Designing a binder for a ribonuclease P protein

The target is the ribonuclease P protein component from Alphaproteobacteria.

Target sequence: MEVLISPLRKRSQFLRIAQKGRKFSSAGLILQMHKLDEVTDAKIQGGKRIIEVGYTASQKVGSAIYRNKAKRRLRSIAMKVLLKHAKWGHEYVLIARRSTNGVDFNSLTRELEHCLKKLNVYRK

Starting minibinder sequence: QDDFESEEERRLYEKLKEIAYRLFDLLVEEGASREELKEEFYRQLGSSSEPLEEHREEAAEAMVGMIMEQAMNPDGSPDEYLIDYLVENMLLV

Co-folded model of the target and the binder:
């Protein structure tokens, strides 16, 4: 089945994930997820399943330059990992840590895969 | 950059972070229930400031839920990155 990654856009989605979701922390990122109770038409577009993913970096990561860099790196690993391996019917947030910019790309990729497995949302 | 448009917004941001850490402590040290955490959220927030006025219940539910379900690291400490993230999203319109 083909899947598309789309940005999480709504404040209410972020707050719902904070309220009801679960998280797993790795050395270079935190993965947060929430299982949707039902699939709506908004989660299917053109016969493809939509997975919404948010990216965030707090002031603890550093200045705006460092926060934007961290978010860019998290988007890149999401496109590589979540497209292939994230369970549909869930929403995800990737949260940067102070260390995110210091972890090499391949290690960060493997950390994201590990987070999916630990949260039982890894799709073969 | 999380530059605030007003001093009121900055104070609310810092106040919401303080509330998060207080709720965390009540949960960990006293075993506070969901309802006790919500009561403390409202008590500490006080009569509202404008940014949260119409969203007070949504904010309370999000913070209490996050504190109870996600805020603790494996070592028992509070997850400061998650708390920052939550408070920042509470202030977005």

All structures and binding effects described here are computed, and none has been measured.

1. Q: What does N89Q do in the binder's fourth helix? A: The replacement is predicted to be helpful and is kept. Like asparagine, glutamine rests against target F14, but the position now also forms a backbone hydrogen bond to target R11. Binder E61 meets target Q19, and binder L82 meets target Q32. The longer side chain may seat the helix better.

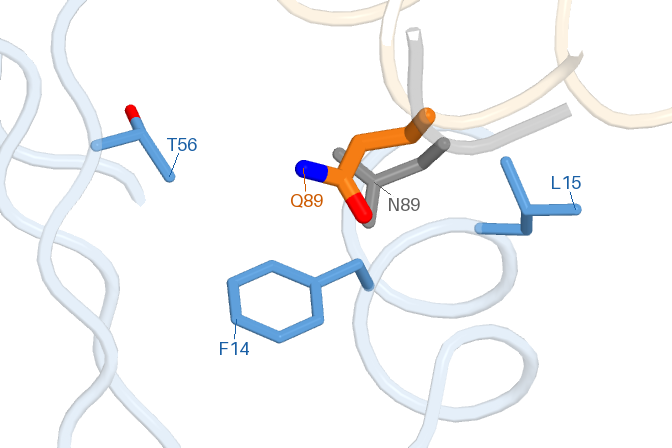
N89Q is shown near target F14, L15 and T56, with the old side chain gray, the new one orange and target residues blue. Only one of the repeated predictions is pictured each time, with dashes for its possible hydrogen bonds; the text counts only contacts that most of the models share.

2. Q: How does E88R, one position earlier, affect the best design so far? A: Computed binding goes down, so E88 stays. The glutamate lies against target S58 and hydrogen-bonds to the backbone of target Q59. With arginine, the binder cannot be placed reliably. Reversing the charge probably sits poorly with this lysine- and arginine-rich target.

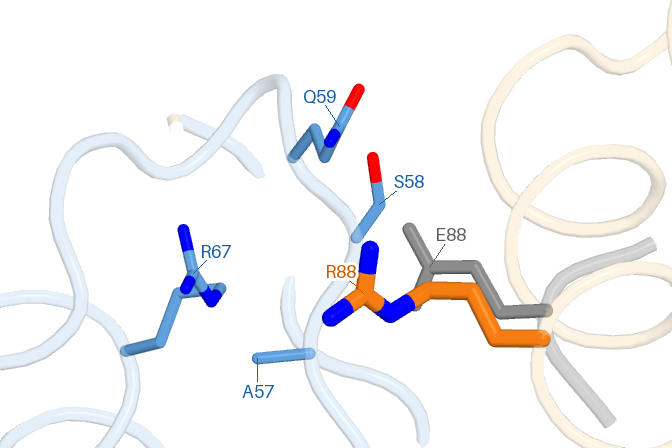
E88R is shown near target A57, S58, Q59 and R67.

3. Q: What comes of L82M, also in the fourth helix? A: It is predicted to be harmless but brings no gain, and is not kept. Leucine contacts target Q32, whereas the flexible methionine reaches target K23, I30 and I95. Binder Q70 loses its backbone hydrogen bond to K23, which may offset the new packing.

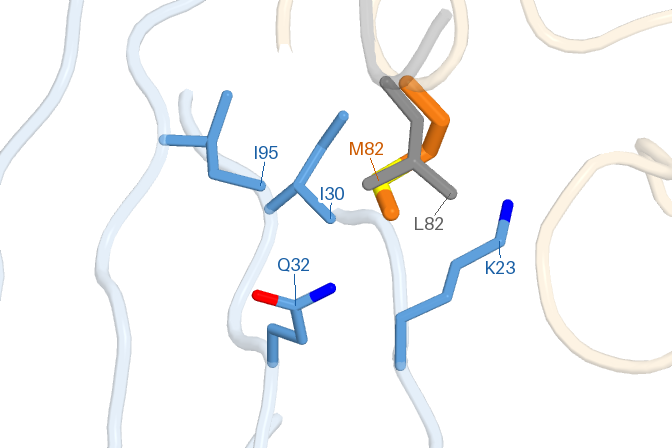
L82M is shown among target K23, I30, Q32 and I95.

4. Q: What happens with E69N in the binder's third helix and M72Q in the following loop? A: Computed binding goes up, and both are carried forward. E69 only grazes target G21, while asparagine's amide hydrogen-bonds to the backbone of target Q19. Position 72 stays at the fringe of target K23. Binder Q70 and Y81 gain contact with target A18 and I30, respectively, though binder E61 leaves Q19 and binder M66 loses a backbone bond to A18. Neither replacement can be credited alone.

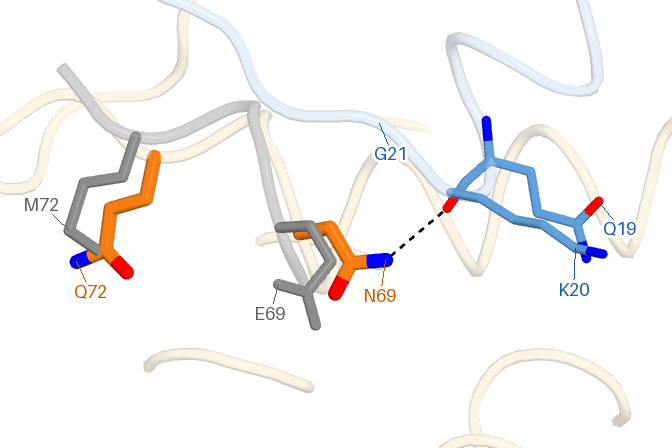
E69N and M72Q are shown with target Q19, K20 and G21.

5. Q: What does A62E do in the third helix? A: It is predicted to be very harmful and is discarded. Alanine's small methyl group sits against target L15, and the glutamate variant has no dependable placement on the target. The space is probably too tight for a longer side chain, and a charge would suit the leucine poorly.

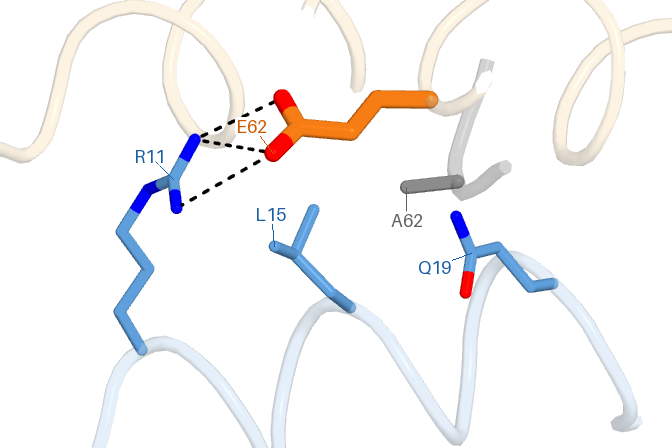
A62E is shown near target R11, L15 and Q19.

6. Q: How does L82M fare alongside N69 and Q72? A: Computed binding holds about level, so leucine stays. Methionine again trades target Q32 for K23, I30 and I95. Binder M66 regains its backbone bond to target A18, but binder N69 and N73 lose their hydrogen bonds to target Q19 and K23.

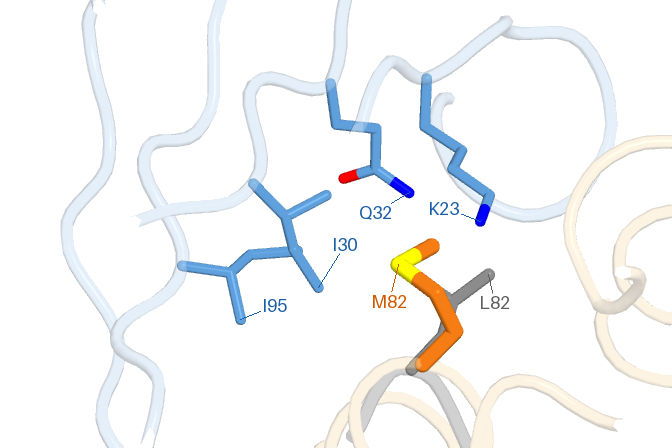
L82M is shown with target K23, I30, Q32 and I95.

7. Q: What about L12E in the binder's first helix with L92K near its C-terminus? A: The pair is predicted to be helpful and joins the best design so far. Position 12 has no lasting contact with the target in either form. L92 makes a backbone hydrogen bond to target R11, which lysine only brushes. The contacts do not explain the gain.

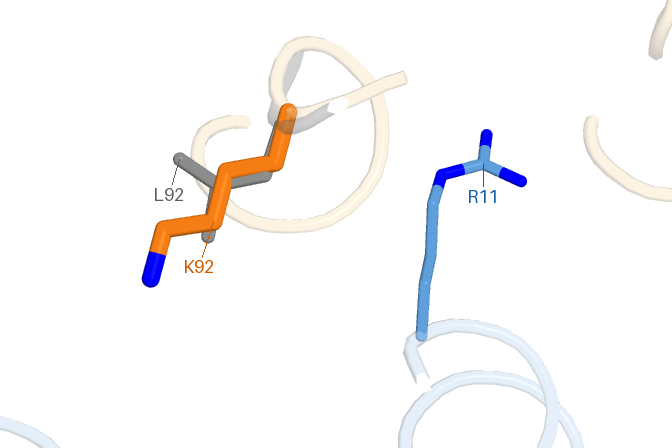
L92K is shown beside target R11.

8. Q: With E12 and K92 in place, what does L82M do? A: It is predicted to be neutral and is left out. Methionine shifts from target Q32 to K23, I30 and I95, and binder E61 touches target Q19. In exchange, binder N69 loses its bond to Q19, and binder Q70 loses contact with target A18 and its backbone bond to K23.

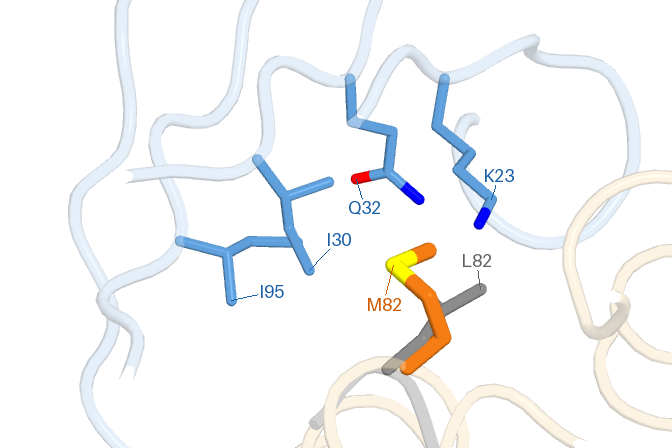
L82M is drawn near target K23, I30, Q32 and I95.

9. Q: What follows from D3Q near the binder's N-terminus together with A62M? A: Computed binding goes down sharply, and neither is kept. The new contacts are too uncertain to read. Glutamine removes the charge behind D3's salt bridge to target R67, and methionine adds bulk facing target L15. Either could be responsible, though the result with A62E also suggests that position 62 has little room.

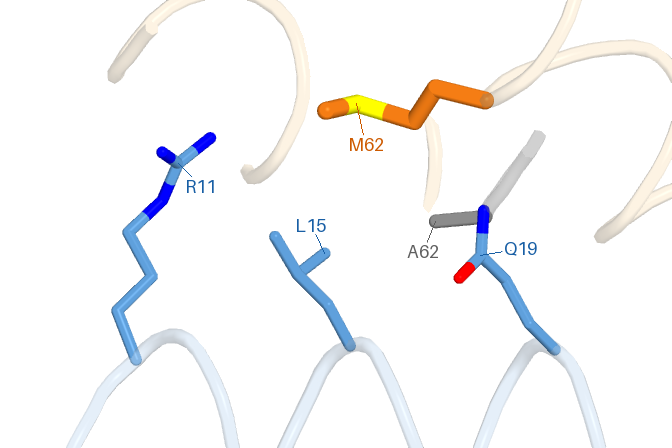
A62M is shown near target R11, L15 and Q19.

10. Q: How does the design respond to A59F in the third helix? A: Computed binding goes up, and F59 is carried forward. Alanine makes no consistent target contact, whereas the ring lies against target R11 and L15. Binder H55 gains a hydrogen bond to R11, while binder E58 loses its salt bridge and binder Q89 its backbone bond to that arginine. Binder L82 also eases away from target Q32. Covering the leucine and the arginine's long side chain apparently outweighs these losses.

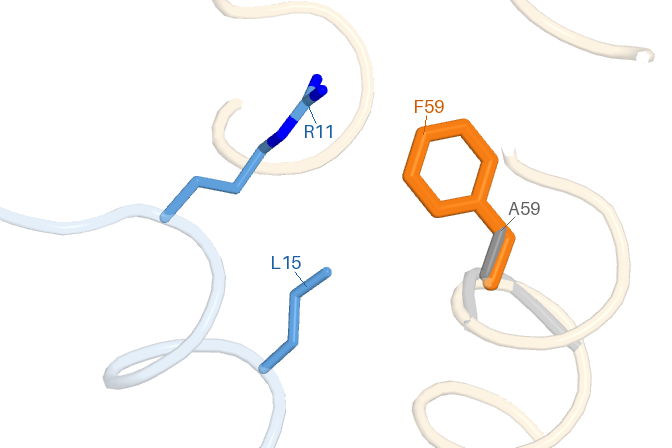
A59F is shown with target R11 and L15.

11. Q: What if E29K in the first helix accompanies L82M? A: The pair is predicted to be harmless, without benefit, and is set aside. Neither residue at position 29 engages the target. L82 now only skims target K23, Q32 and I95, while methionine nestles against K23, I30 and I95. However, binder N69 and N73 lose their hydrogen bonds, and binder Q70 loses its packing against Q32.

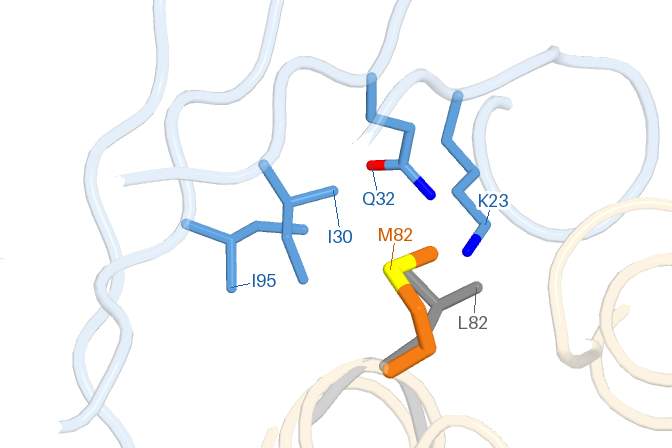
L82M is shown next to target K23, I30, Q32 and I95.

12. Q: What do M66F and Q89I do together? A: They are predicted to be harmful and are dropped. Phenylalanine keeps M66's packing against target A18 but not its backbone hydrogen bond there. Isoleucine touches target L15 as well as F14. Binder L82 reaches target I30, but binder L86 leaves A18 and binder N73 loses its bond to target K23. The stiffer side chains may fit less well, though their effects cannot be separated.

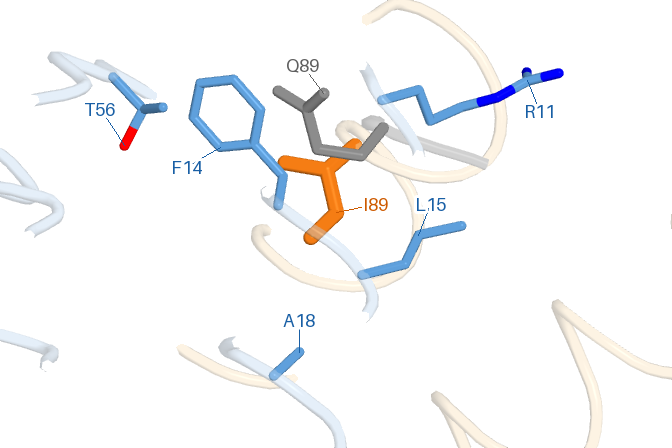
Q89I is shown among target R11, F14, L15, A18 and T56.

13. Q: How does L27Y in the first helix combine with L82M? A: Computed binding is essentially unchanged, and neither is adopted. Position 27 makes no regular target contact before or after. Methionine settles against target K23, I30 and I95, and binder Q72 gains a backbone bond to K23, but the hydrogen bonds from binder N69 and N73 disappear.

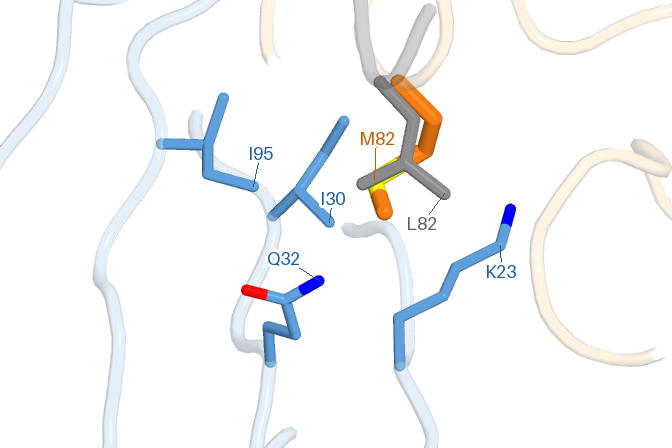
L82M is pictured with target K23, I30, Q32 and I95.

14. Q: What is the effect of Q72E and N73Y in the loop after the third helix? A: The pair is predicted to be strongly harmful and is rejected. Q72 lightly touches target K23, and N73 hydrogen-bonds to it, but the variant has no trustworthy bound arrangement. Several neutral variants also lose that bond, so tyrosine's bulk or a change in loop shape may matter more.

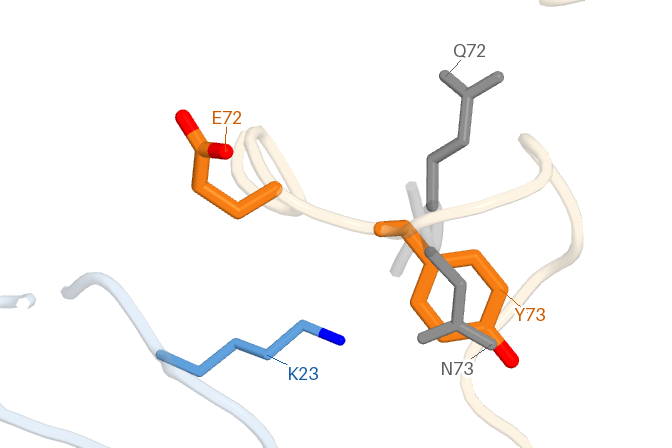
Q72E and N73Y are shown near target K23, with the variant laid onto the earlier design's pose.

15. Q: What about F4R near the N-terminus with F59Y? A: Computed binding goes down, so both phenylalanines stay. Arginine gives up F4's faint contact with target Q59. Tyrosine keeps target L15 but hydrogen-bonds to target R11 instead of lying against it. Binder L82 draws closer to target K23 and I95, while binder H55 loses its bond to R11, binder D3 its salt bridge to target R67, and binder L86 its contact with target A18. Either the hydroxyl or the added positive charge could be the cause.

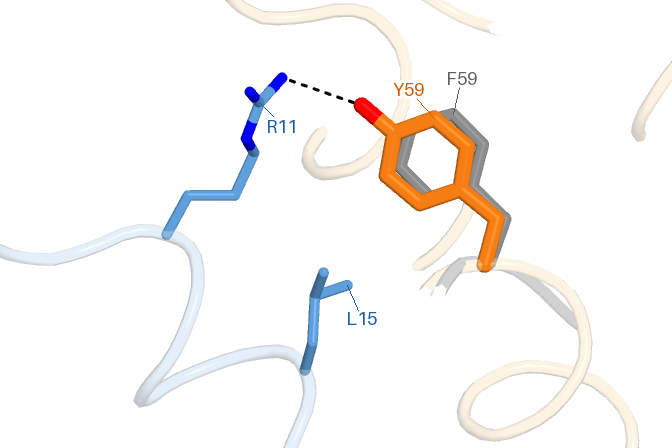
F59Y is shown with target R11 and L15.

16. Q: What does L82M do on its own in the design carrying F59? A: Computed binding stays about the same, and leucine remains. Methionine fits more closely against target K23, I30 and I95, but binder N69, N73 and E88 lose hydrogen bonds to target Q19, K23 and Q59, respectively. Closer packing here seems to be paid for elsewhere.

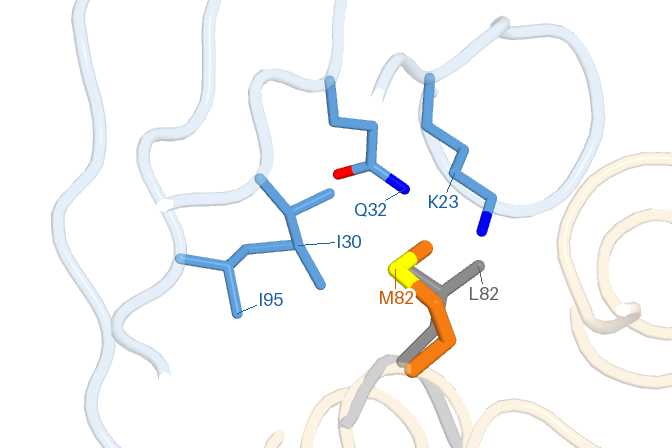
L82M is shown beside target K23, I30, Q32 and I95.

17. Q: What comes of Y81H and Q89L in the fourth helix? A: Together they are predicted to be harmless but no improvement, so neither is kept. The smaller histidine retains tyrosine's contacts with target K60 and R97 and its bond to the target R98 backbone, but no longer rests against target I30 or R98. Leucine adds target R11 and L15 to F14. Binder L82 gains target K23 and Q32, while binder Y85 leaves Q32 and binder Q70 stops packing against it. Gains and losses may cancel.

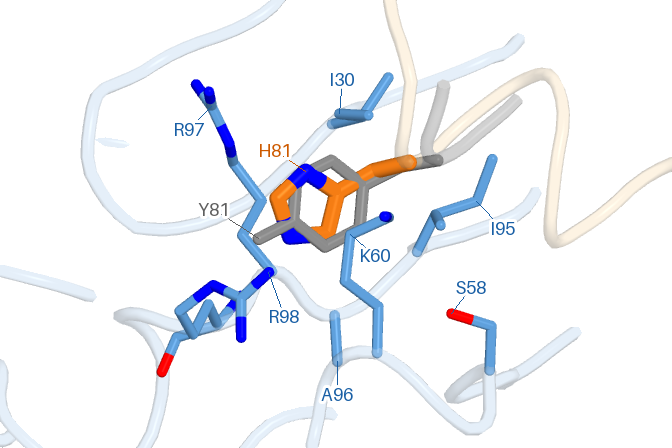
Y81H is shown with target I30, S58, K60, I95, A96, R97 and R98.

18. Q: What does P78M do in the loop before the fourth helix? A: It is predicted to be very harmful, and proline stays. Neither residue holds a contact with the target. Yet binder M66 leaves target A18 and binder Q70 loses its bond to the target I17 backbone, while binder E61, Y81 and L82 find new contacts. Proline's rigid ring may shape the loop that positions both helices.

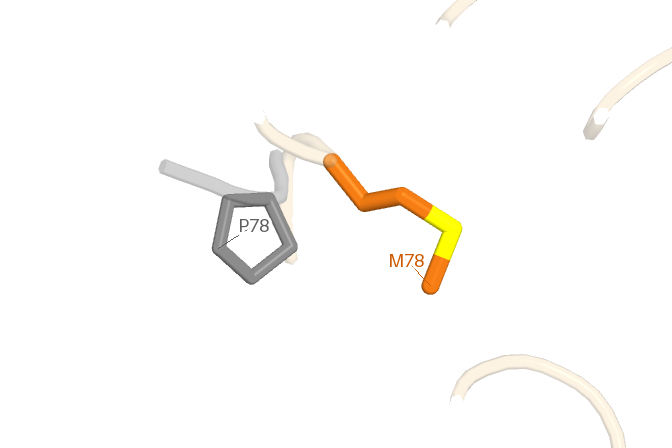
P78M is shown with no target residue close enough to be drawn.

19. Q: How do G65A and Q70F in the third helix fare? A: Computed binding goes down steeply, and both are discarded. G65 just brushes target A18 and Q19. Q70 hydrogen-bonds to target Q32 and to the backbone of target I17, A18 and G21. The variant cannot be placed with any certainty. Phenylalanine lacks the amide for those bonds, which is a likely cause, though alanine may also crowd the target.

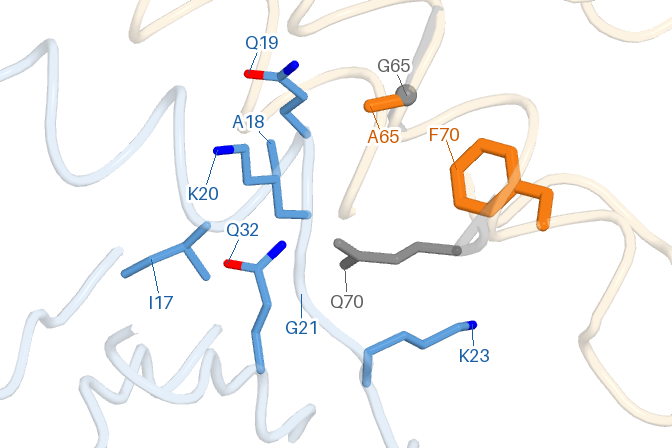
G65A and Q70F are shown near target I17, A18, Q19, K20, G21, K23 and Q32, with the variant laid onto the earlier design's pose.

The overall best design comes from trial 10 and carries L12E, A59F, E69N, M72Q, N89Q and L92K. It is predicted to bind far better than the start, with a confidently modelled interface.

Final sequence: QDDFESEEERREYEKLKEIAYRLFDLLVEEGASREELKEEFYRQLGSSSEPLEEHREEFAEAMVGMIMNQAQNPDGSPDEYLIDYLVEQMLKV

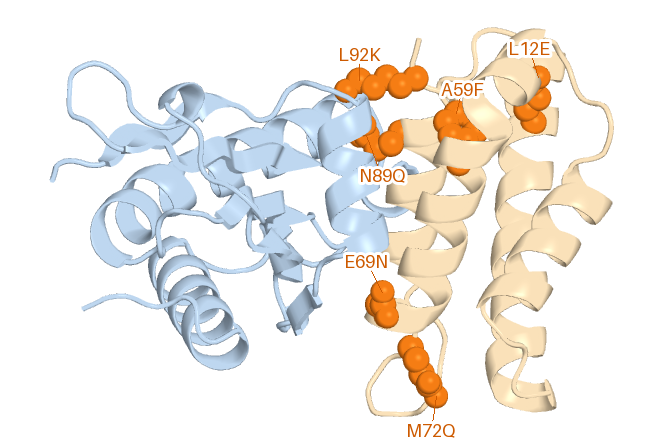
The final complex is shown with the target pale blue, the binder pale orange and side chains that differ from the start as orange spheres.

What does this target want? The predictions favor a binder whose third helix offers phenylalanine at 59 against target R11 and L15, a small residue at 62 and methionine at 66 against target A18. Amides at binder positions 69 and 70 suit the target's backbone from I17 to G21.

In the binder's fourth helix, the modelled interface rests on Y81 near target K60, R97 and R98, Y85 against target F14, V93 and I95, and glutamine at 89 beside F14. Acidic binder residues complement the target's positive charges: D3 pairs with R67, D79 with K23, and E80 and D84 with K60. Leucine and methionine serve about equally at binder position 82.

The predictions argue against enlarging binder position 62, reversing the charge of E88 or giving up P78. On the weaker evidence of paired replacements, they also disfavor aromatic rings at binder positions 66, 70 and 73.